Student: The target is a response regulatory domain-containing protein from Alphaproteobacteria, and its site spans helices and neighbouring loops.

Target sequence: MAVDYSKLSILIVEDDTFTRGLIRKVLKEIGVRSISESSNGKDGLMEVVRTRPDIVFCDIHMAPMNGKQFLQGVRGIKVKDVDKTPVIFLTGDADLSTVRFAKEHNVNGYLVKPISLAKLRDSIDAVVSSNVGMTQWLT

Starting minibinder: SEELKKKAEEKKEEFQKQLQKFLDEKDAGDKPVSEETKASLKKAAIEHAEAEQEVAEALGGETDEAFTANFLKEIALKLIEEANQ

In silico complex, binder last:
């Protein structure tokens, strides 16, 4: 079965305007049509509650609310399956403390920058294939 | 401080209950979210954040729980503000 990217709703939480725009363009190239953007963790968390996207790509190193704090917020909202929202971290490093935090808080993946079409597509495919709640997005 | 942690957990559960009710009314879309529901969510968000702050102070500093509760309060207030439009 192939993923139907046109049915996915994806949120990008990234404070760097250039990086955020690049991710948006690559997701469009993959075939994702519903793309939302937030430039910080607080606005990102609000958007998750409001729109309940299928997948969130979130930068770890943001201010004032960093990606780890963003994830803790998402996992703390136990209504409407918000706490179960798939989150994929974007990071400039893959050090042990970042990997350990991701595993402890049920992050659904992480991507080491620089971002490529193949990396983004593979991460989406992995999340969709492993998440029971996304089976309706398969063809 | 066990009593403070128990209080904080009770306030967290009440916050989740009121957020659920708020989102249920918002998702239904057939009428505005009621003033009672908005007031109850606001009260629950504030009390949750205050209870987590009390735990943090008893532990001599800041905690992840208090930081998160404050952000959840800010989000609840913003949701209520949007519903008031």
């Amino acid at each position: 079965m192939a993923v139907d990217y046109s049915k996915l709703s994806i949120l990008i939480v990234e404070d760097d305007t250039f990086t955020r725009g690049l991710i948006r363009k690559v997701l469009k190239e993959i075939g994702v049509r519903s793309i939302s953007e937030s430039s910080n963790g607080k606005d990102g968390l609000m958007e998750v509650v409001r729109t309940r996207p299928d997948i969130v790509f979130c930068d770890i190193h943001m201010a004032p609310m960093n990606g780890k704090q963003f994830l803790q917020g998402v996992r703390g909202i136990k209504v409407k399956d918000v706490d179960k929202t798939p989150v994929i971290f974007l990071t400039g490093d893959a050090d042990l403390s970042t990997v350990r935090f991701a595993k402890e808080h049920n992050v659904n993946g992480y991507l080491v920058k620089p971002i490529s079409l193949a990396k983004l597509r593979d991460s989406i495919d992995a999340v969709v294939s492993s998440n029971v709640g996304m089976t309706q997005w398969l063809t | 401080s066990e009593e403070l942690k128990k209080k904080a957990e009770e306030k967290k559960e009440e916050f989740q209950k009121q957020l659920q009710k708020f989102l249920d009314e918002k998702d239904a879309g057939d009428k505005p979210v009621s003033e009672e529901t908005k007031a109850s969510l606001k009260k629950a968000a504030i009390e949750h954040a205050e209870a987590e702050q009390e735990v943090a102070e008893a532990l001599g500093g800041e905690t992840d729980e208090a930081f998160t509760a404050n952000f959840l309060k800010e989000i609840a207030l913003k949701l209520i503000e949007e519903a008031n439009q």

Tutor: Every structure and outcome here is computed, with no binding measured.

Student: Binder Phe71, in helix 3, rests against target Lys42 and Met65. Suppose F71A is introduced. What happens to binding?

Tutor: It likely improves, so this becomes the working design. Ala71 only grazes Met65, suggesting that the ring is too bulky here to repay its contacts.

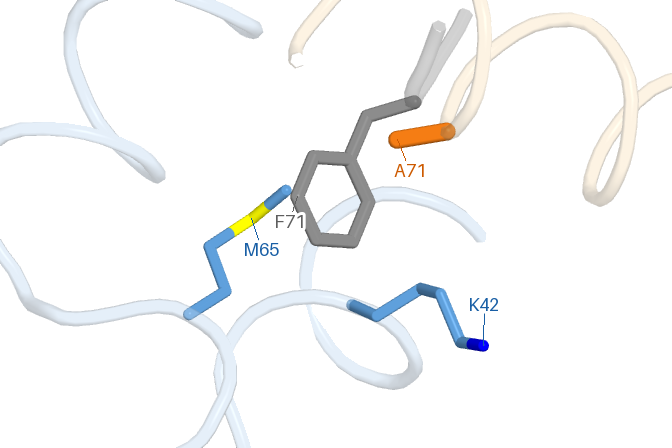
F71A, with the old side chain gray, the new one orange, and target Lys42 and Met65 blue. Each close-up shows one of several predicted models, with close polar atoms joined by dashes; the text goes by what most predictions agree on, which may be fewer bonds.

Student: Binder Asp27, in helix 1, forms salt bridges with target Arg52 and Lys80. Does D27Y raise, lower or preserve binding?

Tutor: It lowers predicted binding sharply. The variant cannot be placed reliably, so its contacts are unknown, but losing the negative charge is a plausible cause.

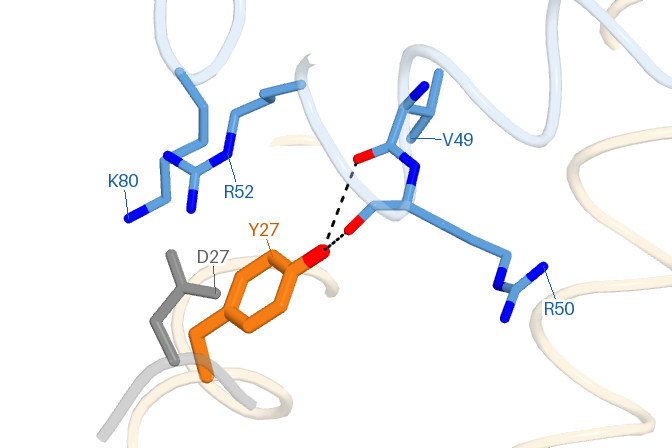
D27Y beside target Val49, Arg50, Arg52 and Lys80.

Student: Nearby, binder Asp24 also pairs with target Lys80. Is D24H better, worse or a tie?

Tutor: Worse, by prediction. His24 hardly reaches Lys80, and a mostly neutral ring probably cannot replace the acid's attraction.

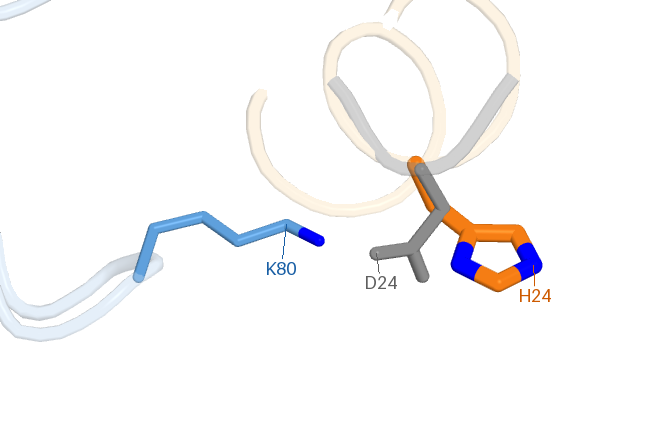
D24H beside target Lys80.

Student: Binder Leu19, in helix 1, brushes target Val49, Ile77 and Val79. Should I expect L19R to leave binding intact?

Tutor: Expect it to become much worse. No dependable arrangement emerges, though a charge would presumably sit poorly among those hydrophobic side chains.

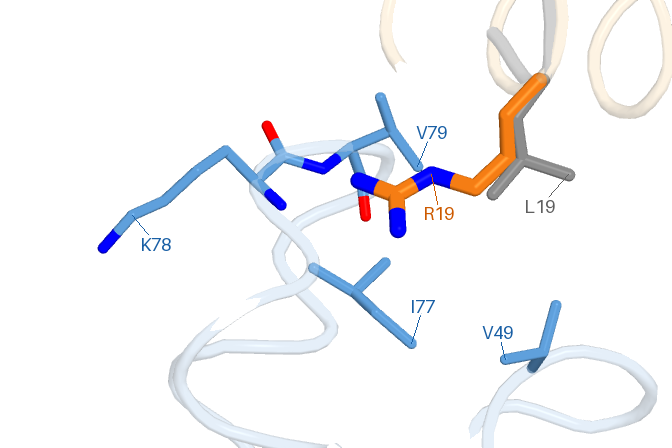
L19R laid onto the working design's pose, with target Val49, Ile77, Lys78 and Val79.

Student: Suppose D27R replaces the binder aspartate that bridges target Arg52 and Lys80. What happens?

Tutor: Predicted binding weakens greatly. Arg27 puts a positive charge beside both, and repulsion probably outweighs the contacts helix 3 gains with target Lys42, Pro64 and Gln69. Both replacements point to a need for an acid here.

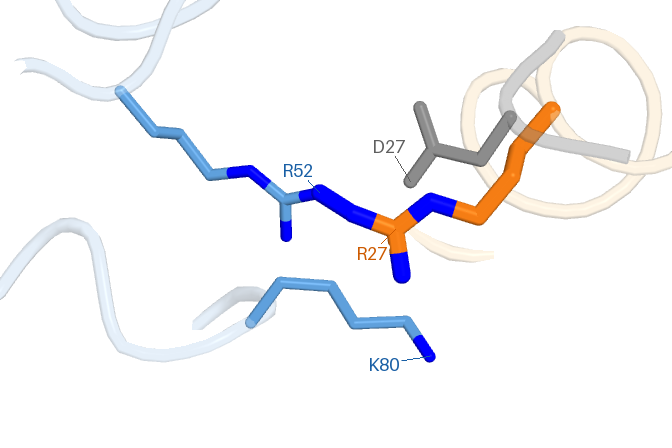
D27R beside target Arg52 and Lys80.

Student: Binder Glu74, in helix 3, makes a salt bridge to target Lys42. Does E74N raise, lower or preserve binding?

Tutor: It lowers it in the model. Asn74 scarcely meets Lys42, and is probably too short and too neutral to stand in for glutamate.

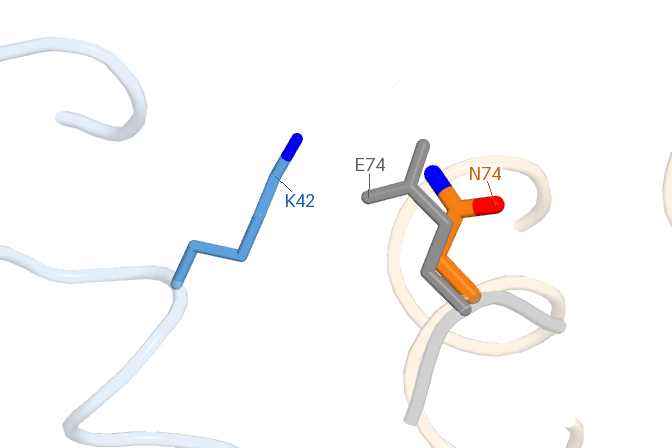
E74N beside target Lys42.

Student: Binder Gln20, in helix 1, lies against target Val79. How would you tag Q20V: better, worse or tie?

Tutor: Far worse, as computed. Val20 still meets Val79, but binder Gln16 loses its hydrogen bond to the backbone of target Lys78. The branched valine may shift how the helix sits against that loop.

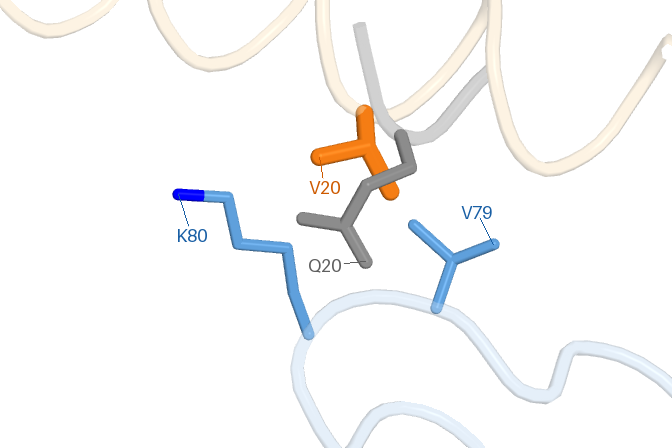
Q20V beside target Val79 and Lys80.

Student: Binder Thr68, in helix 3, just reaches target Gly73. Should T68I leave binding intact or alter it?

Tutor: Predicted binding becomes far better, and T68I joins F71A in the working design. Ile68 settles against target Gln72 and Gly73, plausibly covering the surface that glycine leaves open. Binder Asp64 gains a hydrogen bond to target Gln69, while binder Ala71 and Leu72 gain packing against target Lys42 and Leu45, respectively. Binder Gln16 loses its bond to the backbone of target Gly76.

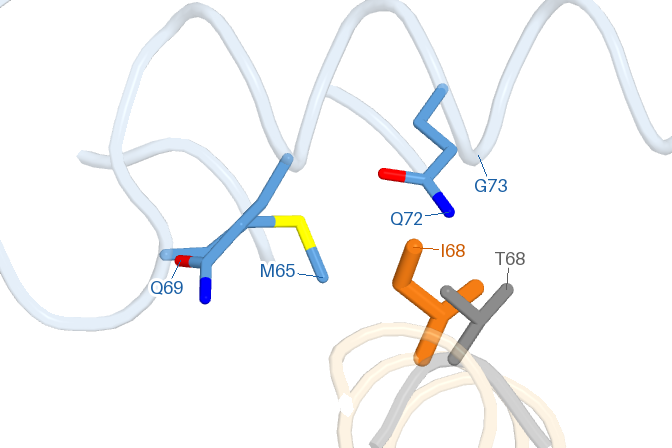
T68I beside target Met65, Gln69, Gln72 and Gly73.

Student: Binder Ala71 now touches target Lys42. Suppose A71W goes in. What happens to binding?

Tutor: It is expected to weaken severely, although Trp71 contacts target Lys42, Pro64 and Met65. Like phenylalanine, this large ring may keep the rest of the helix from seating well.

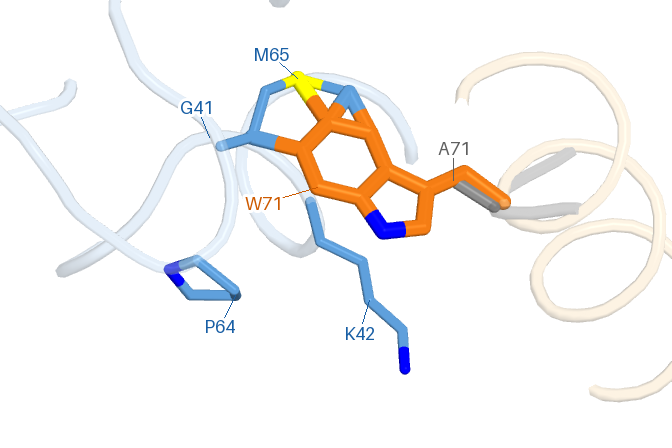
A71W beside target Gly41, Lys42, Pro64 and Met65.

Student: Binder Gln16, in helix 1, hydrogen-bonds to the backbone of target Lys78 and leans on Val79 beside it. Does Q16F raise, lower or preserve binding?

Tutor: It lowers modelled binding steeply, leaving the binder's placement uncertain. Phenylalanine's side chain cannot make that hydrogen bond, which may explain the drop.

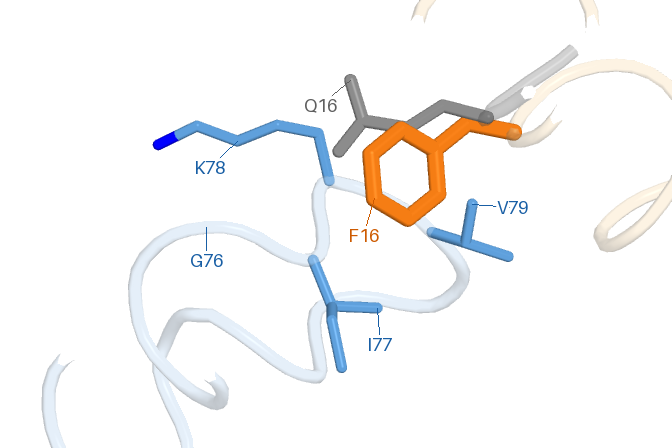
Q16F beside target Gly76, Ile77, Lys78 and Val79.

Student: The binder's own Lys78, in helix 3, rests on target Met46. Is K78Q better, worse or a tie?

Tutor: A predicted tie, so the working design keeps lysine. Gln78 also lies against Met46, suggesting that the charge matters little.

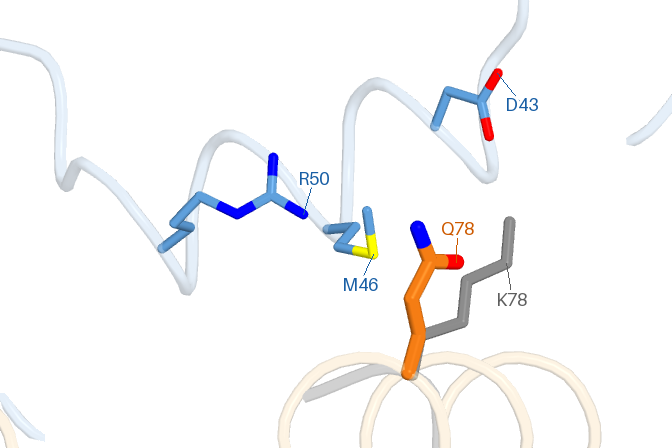
K78Q beside target Asp43, Met46 and Arg50.

Student: Binder Gln20 still contacts target Val79. With Ile68 present this round, should I expect Q20V to leave binding intact?

Tutor: Expect it to worsen, though less drastically than before. Val20 keeps touching Val79, so the contacts do not explain this loss. Valine's low preference for helices could contribute in both rounds.

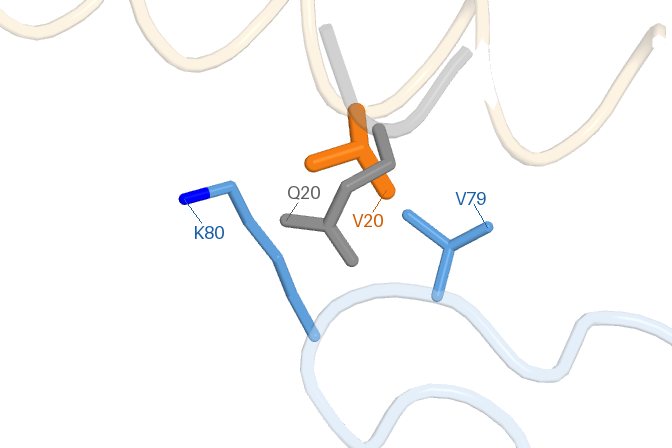
Q20V near target Val79 and Lys80.

Student: Suppose K78T replaces the binder lysine lying on target Met46. What happens to binding?

Tutor: Probably very little, according to the model, and lysine stays. Thr78 maintains the contact, so a shorter side chain seems sufficient.

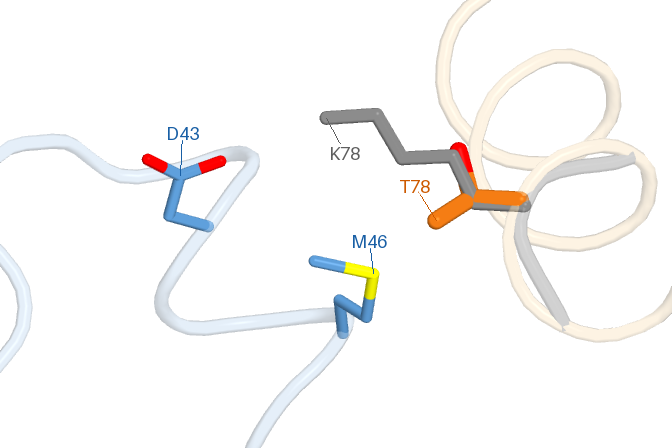
K78T beside target Asp43 and Met46.

Student: Binder Glu82, in helix 3, forms a salt bridge with target Arg50. Does E82A raise, lower or preserve binding?

Tutor: It preserves predicted binding, and is not carried forward. Ala82 has no lasting contact with the target. Near the binder's end, the bridge may be exposed to water and worth little.

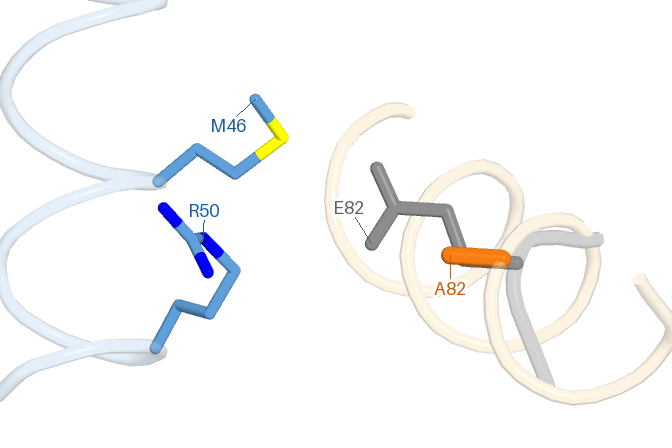
E82A beside target Met46 and Arg50.

Student: Binder Asp24 retains its salt bridge to target Lys80. How would you tag D24W?

Tutor: Worse, in the prediction. Trp24 lies against Lys80, and binder Gln16 regains its bond to the backbone of target Gly76. As with histidine, the missing negative charge probably costs more than the replacement offers.

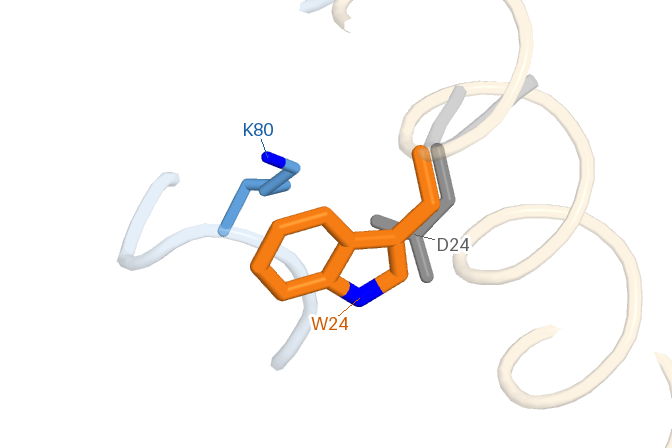
D24W beside target Lys80.

Student: Binder Leu23, in helix 1, sits against target Lys80. Should L23Y leave binding intact or alter it?

Tutor: Computed binding becomes far worse. Yet Tyr23 touches target Val49 and Lys80 and hydrogen-bonds to the Val49 backbone. Binder Gln16 and Glu65 also gain hydrogen bonds, to target Gly76 and Gln72, respectively. These contacts leave the drop unexplained, though the larger ring might strain the fit.

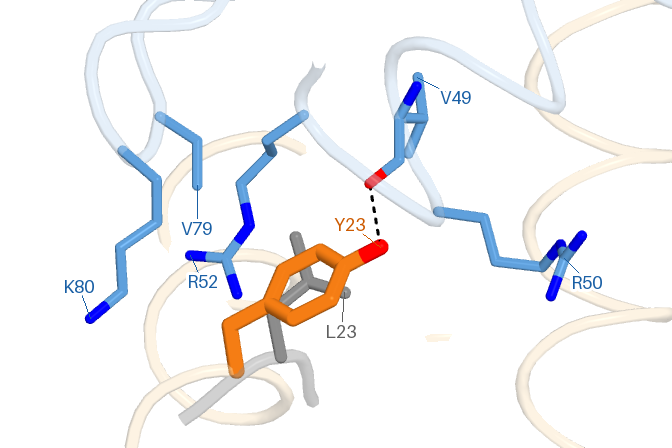
L23Y beside target Val49, Arg50, Arg52, Val79 and Lys80.

Student: Suppose K78V is introduced where the binder's lysine meets target Met46. What happens?

Tutor: Predicted binding stays about the same, so the working design stands. Val78 touches Met46 too, which apparently accepts charged, polar and hydrophobic neighbours at this position.

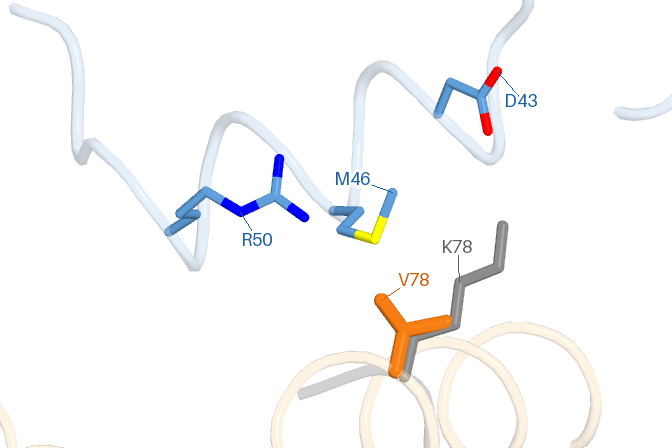
K78V beside target Asp43, Met46 and Arg50.

Student: Which design ranks best overall?

Tutor: The one carrying the changes F71A and T68I. Its predicted binding is far better than the start's, and its interface is modelled with confidence.

Its sequence: SEELKKKAEEKKEEFQKQLQKFLDEKDAGDKPVSEETKASLKKAAIEHAEAEQEVAEALGGETDEAFIANALKEIALKLIEEANQ

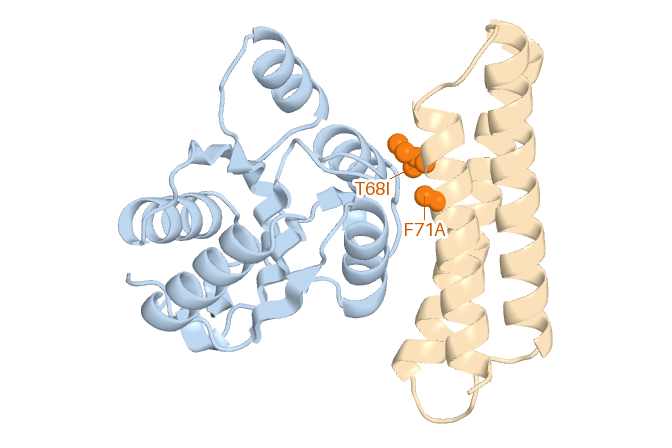
The whole final complex, with the target pale blue, the binder pale orange, and the F71A and T68I side chains as orange spheres.

Student: What does this target want from a binder?

Tutor: On helix 1, the predictions favor acids at binder positions 24 and 27, facing the positive patch of target Lys80 and Arg52. They favor binder Gln16 for its hydrogen bond to the target's loop backbone, with binder Leu19, Gln20 and Leu23 fitted against target Val79 and Lys80.

On helix 3, they favor hydrophobic Ile68 over target Gln72 and Gly73, and small Ala71 and acidic Glu74 by target Lys42. Binder Leu72 and Ile75 cover target Leu45, Met46 and Ile77, although no round tests them. Binder position 78 tolerates every replacement tried, and position 82 can give up its salt bridge.

The predictions argue against removing the binder's acids at 24, 27 or 74, placing arginine at 19 or valine at 20, and putting large rings at 16, 23 or 71, even where a ring adds contacts.